The target is steroid Delta-isomerase from Comamonas testosteroni, with the sequence: MNTPEHMTAVVQRYVAALNAGDLDGIVALFADDATVEDPVGSEPRSGTAAIREFYANSLKLPLAVELTQEVRAVANEAAFAFTVSFEYQGRKTVVAPIDHFRFNGAGKVVSMRALFGEKNIHAGA

The starting binder is a 115-residue nanobody (VHH), with the sequence: QLQLVESGGGLVQAGGSMRLSCAASRNILFYPVGWHRQAPGKQRELVAKIKLVITDYADSVKGRFTISRDNTKNTVYLQMNSLKVEDTAVYYCAALDVSGKREYWGQGTQVTVSS

The two are predicted to dock like this:
Amino acid sequence: MNTPEHMTAVVQRYVAALNAGDLDGIVALFADDATVEDPVGSEPRSGTAAIREFYANSLKLPLAVELTQEVRAVANEAAFAFTVSFEYQGRKTVVAPIDHFRFNGAGKVVSMRALFGEKNIHAGA
Amino acid sequence: QLQLVESGGGLVQAGGSMRLSCAASRNILFYPVGWHRQAPGKQRELVAKIKLVITDYADSVKGRFTISRDNTKNTVYLQMNSLKVEDTAVYYCAALDVSGKREYWGQGTQVTVSS
Repeated sequence: MNTPEHMTAVVQRYVAALNAGDLDGIVALFADDATVEDPVGSEPRSGTAAIREFYANSLKLPLAVELTQEVRAVANEAAFAFTVSFEYQGRKTVVAPIDHFRFNGAGKVVSMRALFGEKNIHAGA
Repeated sequence: QLQLVESGGGLVQAGGSMRLSCAASRNILFYPVGWHRQAPGKQRELVAKIKLVITDYADSVKGRFTISRDNTKNTVYLQMNSLKVEDTAVYYCAALDVSGKREYWGQGTQVTVSS
């Protein structure tokens, strides 16, 4: 059942798993046939193996992830604004996407689309 | 407007080493960057790519070439070791914007490997 409470909890678990570097916890949120389009306009990753590889790559640098507004959760969909921060070779980068989740009848994420472009990427000098 | 400038090419003997540099006009850590090459009479081919810290290589250069970056200088490198005559080509640096729809290319730098 995709209550707003369930969908919000899934978003919170996604954020927590990213912060913890918990690859298994991230992948467990997705349906076996799910897609990840990150960012929107790029080639979608389809299925558990591709999604696991995508997030394994994302976690090669420690991430700080923070929700910046309340989660919007209605019907079978959720959208959330957040920041992702990481540092490499002494320079900090902050990405400020809005992500969208669509849920299936079992309460798993079946589609993730990350909306951000160049104006949402803030890299230090 | 992202600009890319390659340098480091030239003449080298087979078995030698050479380092190519691709200097970007701004921070490109989050964007995919690749080295491509085009030998005379051949199609341009991807040789190595890097996104964040993730690297990948064409089979023909694996173990001999290393792509890397210095994020403090907005520069991506291609270290080429154990060079062969068949590595002779114009080498191009290319980057994609975050969506993958816009391509940025450098002017190319000639690498010539003599026997």

The site combines a largely hydrophobic surface of the target (Phe86, Tyr88, Val95, Phe116, Ile121) with a loop around Pro39 and Gly41, helical residues Asn57 and Lys60, and the acidic Glu118. Numbering is sequential along each chain and follows no antibody scheme. All structures and outcomes described here are computed predictions, and none has been measured.

In the starting complex, binder Leu29 and Phe30 (CDR1), Leu52 and Val53 (CDR2), and Val98 (CDR3) cover the hydrophobic surface. Target Glu118 forms a salt bridge with binder Arg26 and a hydrogen bond with binder Tyr31. The nanobody's framework also takes part, with Arg69, Asn71 and Asn74 hydrogen bonding along the target segment from Tyr88 to Arg91. Each variant is built on and compared with the incumbent, the best design so far.

The F30L/R102Q variant ranks about level with the starting design and is not retained. In CDR1, Leu30 keeps the phenylalanine's contacts with target Phe86 and Ile121 but no longer reaches Val95 or Phe116. CDR3 position 102 makes no lasting contact as either residue. The aromatic ring at position 30 thus appears dispensable when a hydrophobic side chain replaces it.

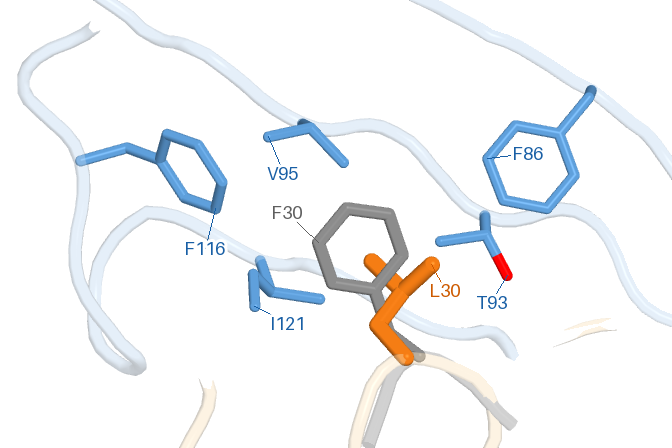
F30L is shown with the old side chain in gray, the new one in orange, and target Phe86, Thr93, Val95, Phe116 and Ile121 in blue. Each close-up shows one of several predicted models, with close polar atoms joined by dashes; the text counts only contacts that most of the models share.

N27Q/L29I ranks far lower. In the incumbent's CDR1, Asn27 rests against target Ala123 and Leu29 against target Tyr88, whereas the variant cannot be placed reliably on the target. Both substitutions are conservative, but a longer amide or a branch nearer the backbone may disturb the loop's shape. Their effects cannot be separated.

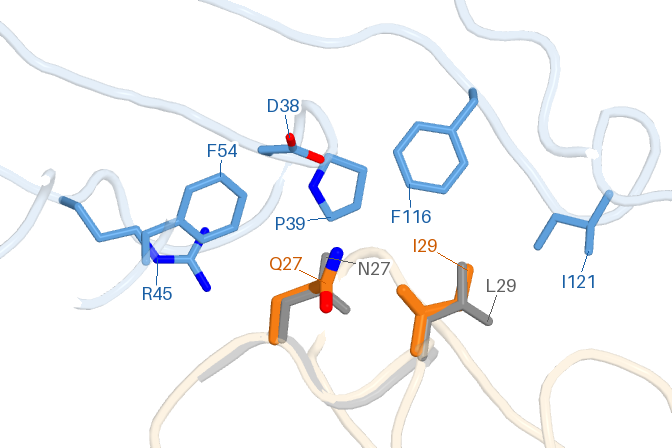
N27Q/L29I is shown with the old binder overlaid on the new pose, near target Asp38, Pro39, Arg45, Phe54, Phe116 and Ile121.

K51R/S99T is predicted to boost binding and becomes the incumbent. In CDR2, Lys51 lies near the similarly charged target Arg45, while Arg51 has no persistent target contact. In CDR3, Ser99 only grazes target Pro39, Gly41 and Ser42, while Thr99, with its extra methyl group, settles against Gly41. Reduced repulsion, closer loop packing or both could account for the gain.

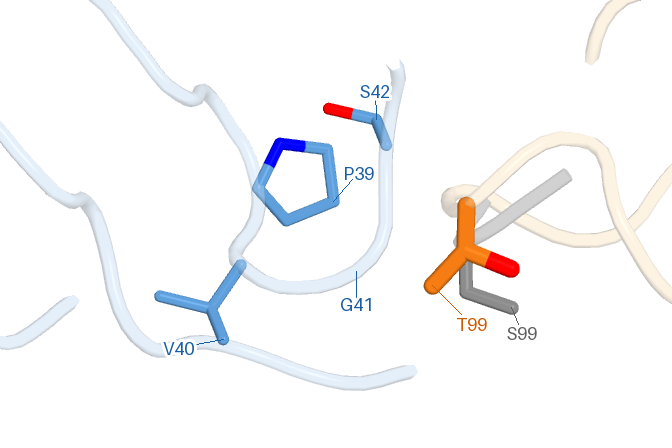
S99T is shown beside target Pro39, Val40, Gly41 and Ser42.

K101R alone leaves the ranking essentially unchanged, and the incumbent stands. In CDR3, Lys101 donates a hydrogen bond to the backbone of target Gly41, and Arg101 lies against that glycine instead. With the positive charge preserved, this looks like an even trade.

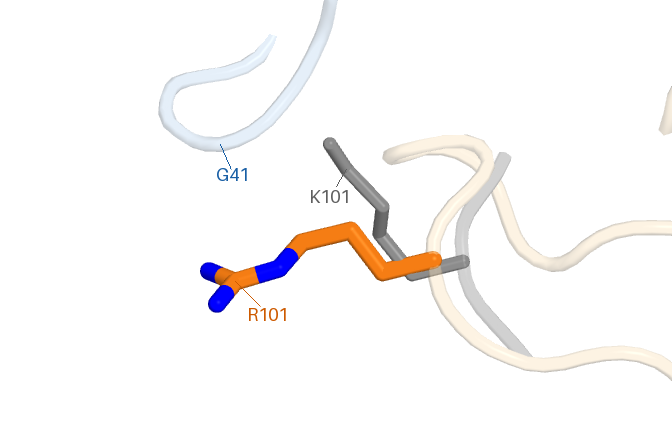
K101R is shown next to target Gly41.

With T99S/R102Q, the design ranks far lower. The reversion removes the methyl group of binder Thr99, the residue touching target Gly41, and no dependable binding pose emerges. Binder Arg102 has no stable contact to lose. Because Ser99 and Gln102 are tolerated together in the earlier F30L/R102Q variant, the penalty seems to depend on the surrounding sequence, and the contacts do not explain its size.

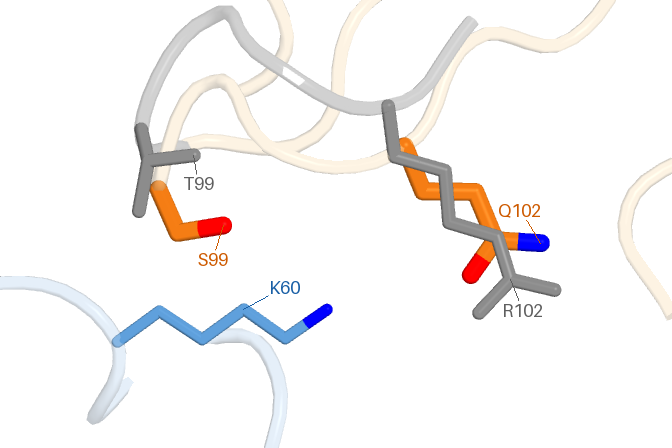
T99S/R102Q is shown with the old binder overlaid on the new pose, together with target Lys60.

V98I/K101R is predicted to diminish binding. Binder Ile98 keeps the valine's contacts with target Pro39 and Phe116 and adds Gly117 and Ile121, while Arg101 both touches and hydrogen bonds to target Gly41. Elsewhere, however, binder Phe30 loses target Phe116, binder Asn27 loses target Ala123, and framework Asn71 loses its hydrogen bond to the target Tyr88 backbone. One reading is that the enlarged CDR3 competes with Phe30 for the same surface.

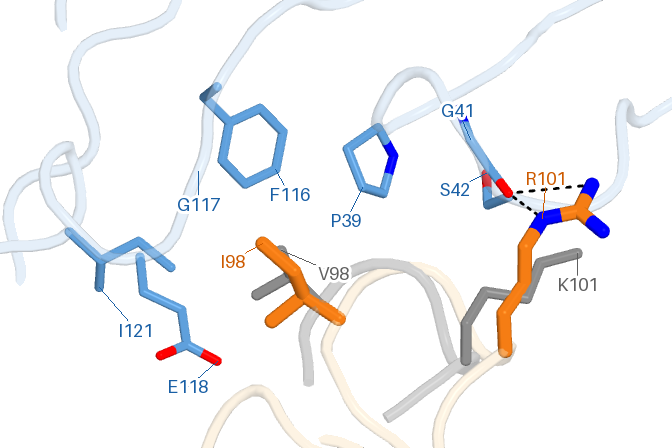
V98I/K101R is shown among target Pro39, Gly41, Ser42, Phe116, Gly117, Glu118 and Ile121.

The CDR2 variant V53Y/I54Y ranks far below the incumbent. Binder Val53 fits against target Leu61 and Tyr88, and binder Ile54 against Asn57 and Lys60 of the target helix. With tyrosines at both positions, the binder's placement becomes uncertain. The rings are plausibly too bulky for spaces that suit aliphatic side chains, although either substitution could be responsible.

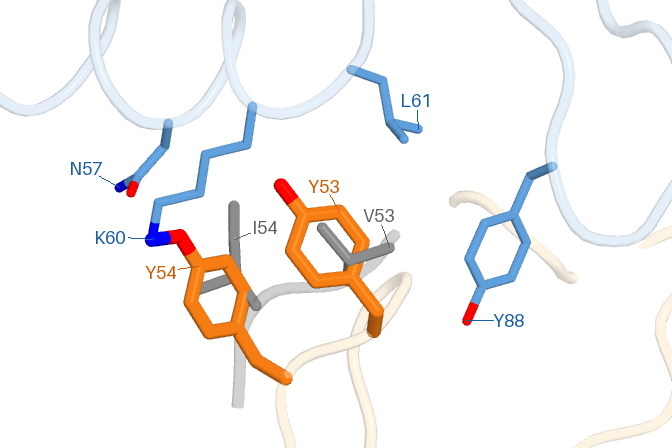
V53Y/I54Y is shown with target Asn57, Lys60, Leu61 and Tyr88.

V53L/K101R ranks lower. Binder Leu53 meets target Leu61 and Tyr88 just as valine does, but Arg101 only brushes target Gly41. The hydrogen bond from binder Asn71 to target Tyr88 disappears, and binder Val98 shifts from target Pro39 toward Gly117 and Ile121. Since K101R alone is neutral, the longer leucine, by itself or together with Arg101, probably displaces the binder a little.

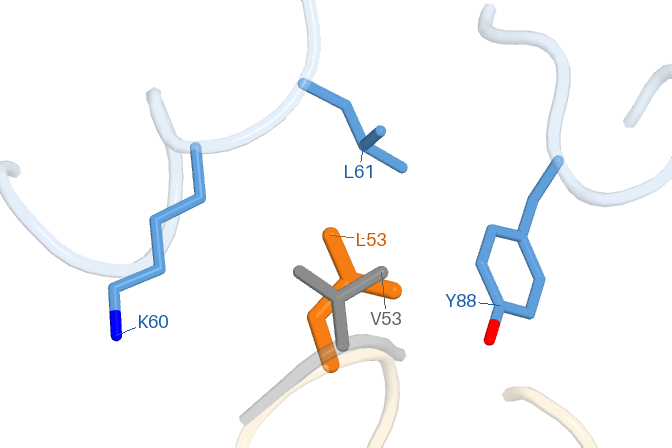
V53L is shown against target Lys60, Leu61 and Tyr88.

V98I on its own ranks on a par with the incumbent and is not carried forward. The added carbon extends this CDR3 residue's reach from target Pro39 and Phe116 to Gly117 and Ile121. Meanwhile, binder Asn71 and Lys101 lose their hydrogen bonds to the target backbone at Tyr88 and Gly41, respectively. The extra hydrophobic contact may be offset by these polar losses.

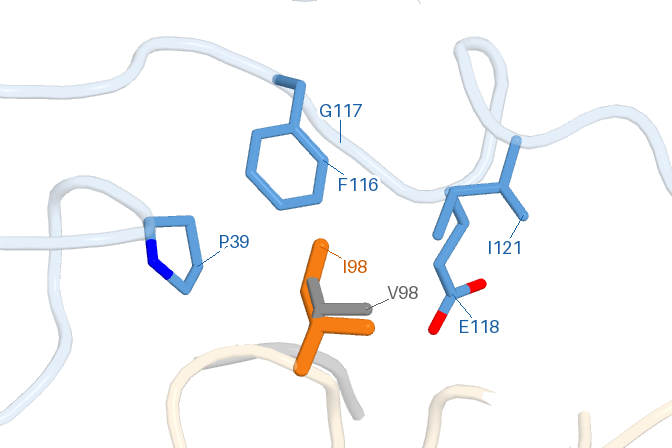
V98I is shown with target Pro39, Phe116, Gly117, Glu118 and Ile121.

F30L/K101R ranks higher, and both substitutions join K51R/S99T in the incumbent. Binder Leu30 holds target Phe86 and Ile121 while giving up Val95 and Phe116. Arg101 lies against target Gly41 and keeps the hydrogen bond to its backbone, and binder Leu52 gains contact with target Leu61. K101R alone is neutral on the same background, so Leu30 appears to tip the balance. Its benefit probably depends on context, given the level result for F30L/R102Q.

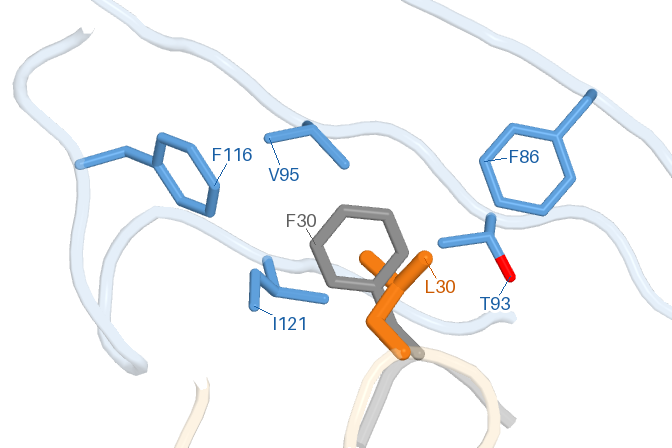
F30L is shown amid target Phe86, Thr93, Val95, Phe116 and Ile121.

L29F/I54W is predicted to diminish binding sharply. In CDR1, Phe29 retains target Phe86 and Tyr88 and adds Leu61, while in CDR2, Trp54 touches target Asn57 and Lys60 as isoleucine does. Nearby, binder Leu52 loses target Leu61 and binder Val53 loses target Lys60. The large rings may crowd their neighbors off the surface, though these modest contact changes only partly explain so steep a fall.

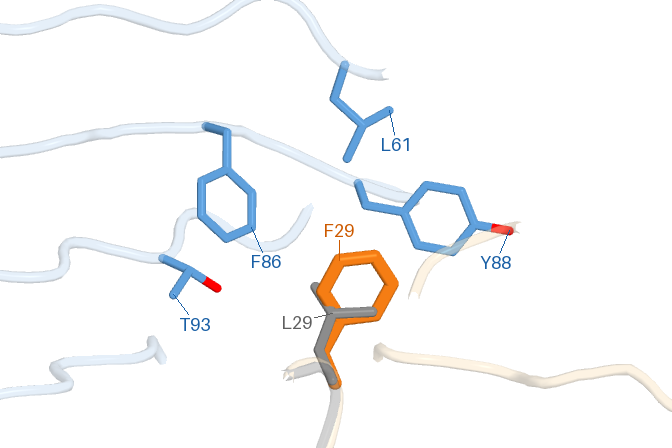
L29F is shown beside target Leu61, Phe86, Tyr88 and Thr93.

For R101H/Y104K, the ranking is lower. In CDR3, His101 preserves the hydrogen bond to target Gly41 but not the arginine's packing, and Lys104 lacks the tyrosine's glancing contact with target Glu118. CDR1 also loosens, as Leu29 and Leu30 leave target Phe86 and Tyr31 no longer rests on target Glu118. Either substitution could be behind this, and Tyr104 may help support the binder's own loops.

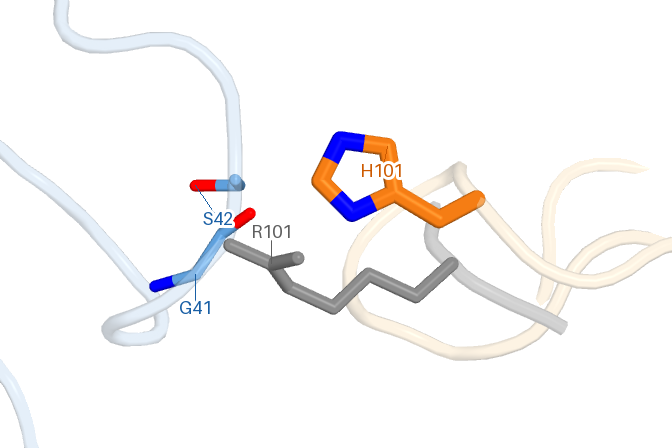
R101H is shown near target Gly41 and Ser42.

The single substitution E103L ranks lower. Neither glutamate nor leucine at this CDR3 position engages the target consistently, so the effect is presumably indirect. Binder Leu30, Val98 and Arg101 lose their packing against target Phe86, Pro39 and Gly41, respectively, and binder Asp97 approaches the similarly charged target Glu118. Glu103 may help hold CDR3 in a suitable conformation.

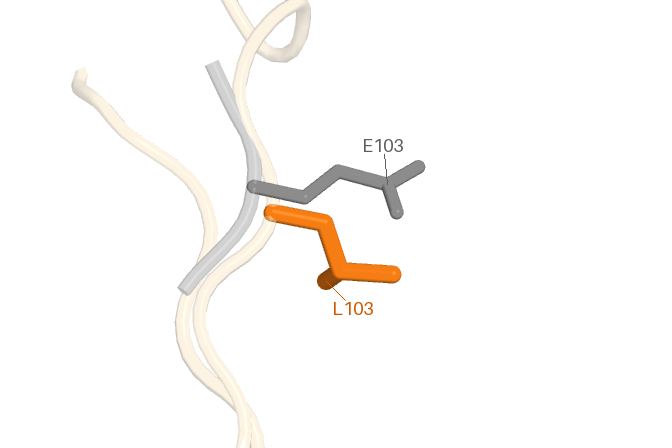
E103L is shown with no target residue close enough to be drawn.

V98I, now on the background containing Leu30 and Arg101, ranks slightly higher and is retained. Binder Ile98 again adds target Gly117 and Ile121 to its contacts with Pro39 and Phe116, this time without losing hydrogen bonds elsewhere. Variants pairing Ile98 with Phe30 rank level or lower, which suggests that the smaller Leu30 leaves room for it over target Phe116 and Ile121.

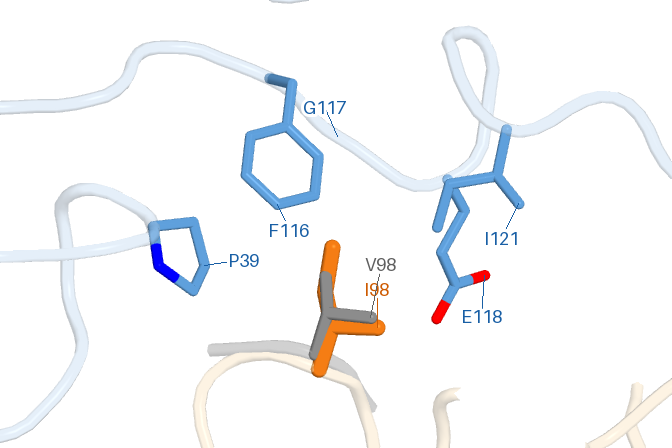
V98I is shown facing target Pro39, Phe116, Gly117, Glu118 and Ile121.

The best design overall carries F30L/K51R/V98I/S99T/K101R and has the sequence: QLQLVESGGGLVQAGGSMRLSCAASRNILLYPVGWHRQAPGKQRELVAKIRLVITDYADSVKGRFTISRDNTKNTVYLQMNSLKVEDTAVYYCAALDITGRREYWGQGTQVTVSS

It ranks far higher than the starting design, and its interface is predicted with moderate confidence.

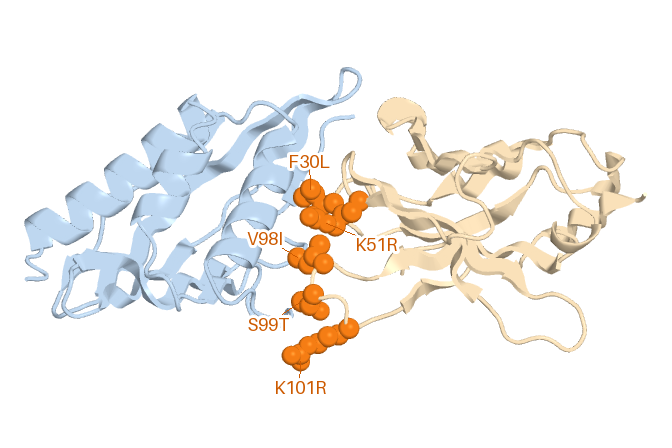
The whole final complex is shown with the target in pale blue, the binder in pale orange, and side chains that differ from the start as orange spheres.

Against this target, the predictions favor medium-sized aliphatic side chains across the core of the interface. These are binder Leu29, Leu52 and Val53 around target Phe86 and Tyr88, binder Ile54 against the helix, and binder Leu30 paired with Ile98 near target Ile121. At the target's Gly41 loop, they favor Thr99 for close packing and Arg101 for packing plus a hydrogen bond, each gained alongside another substitution (K51R and F30L, respectively). Polar contacts from binder Arg26 and Tyr31 to target Glu118, and from framework Arg69, Asn71 and Asn74 to the target's Tyr88 to Arg91 segment, appear in both the starting and final models, although no variant alters those residues.

The predictions disfavor paired aromatic replacements at binder positions 53 and 54 or 29 and 54, the conservative-looking N27Q/L29I, and leucine at 53 alongside Arg101. In CDR3, they disfavor T99S/R102Q, R101H/Y104K and a hydrophobic leucine in place of Glu103. Added bulk is expected to help binding only where neighboring side chains leave room and the existing hydrogen bonds survive.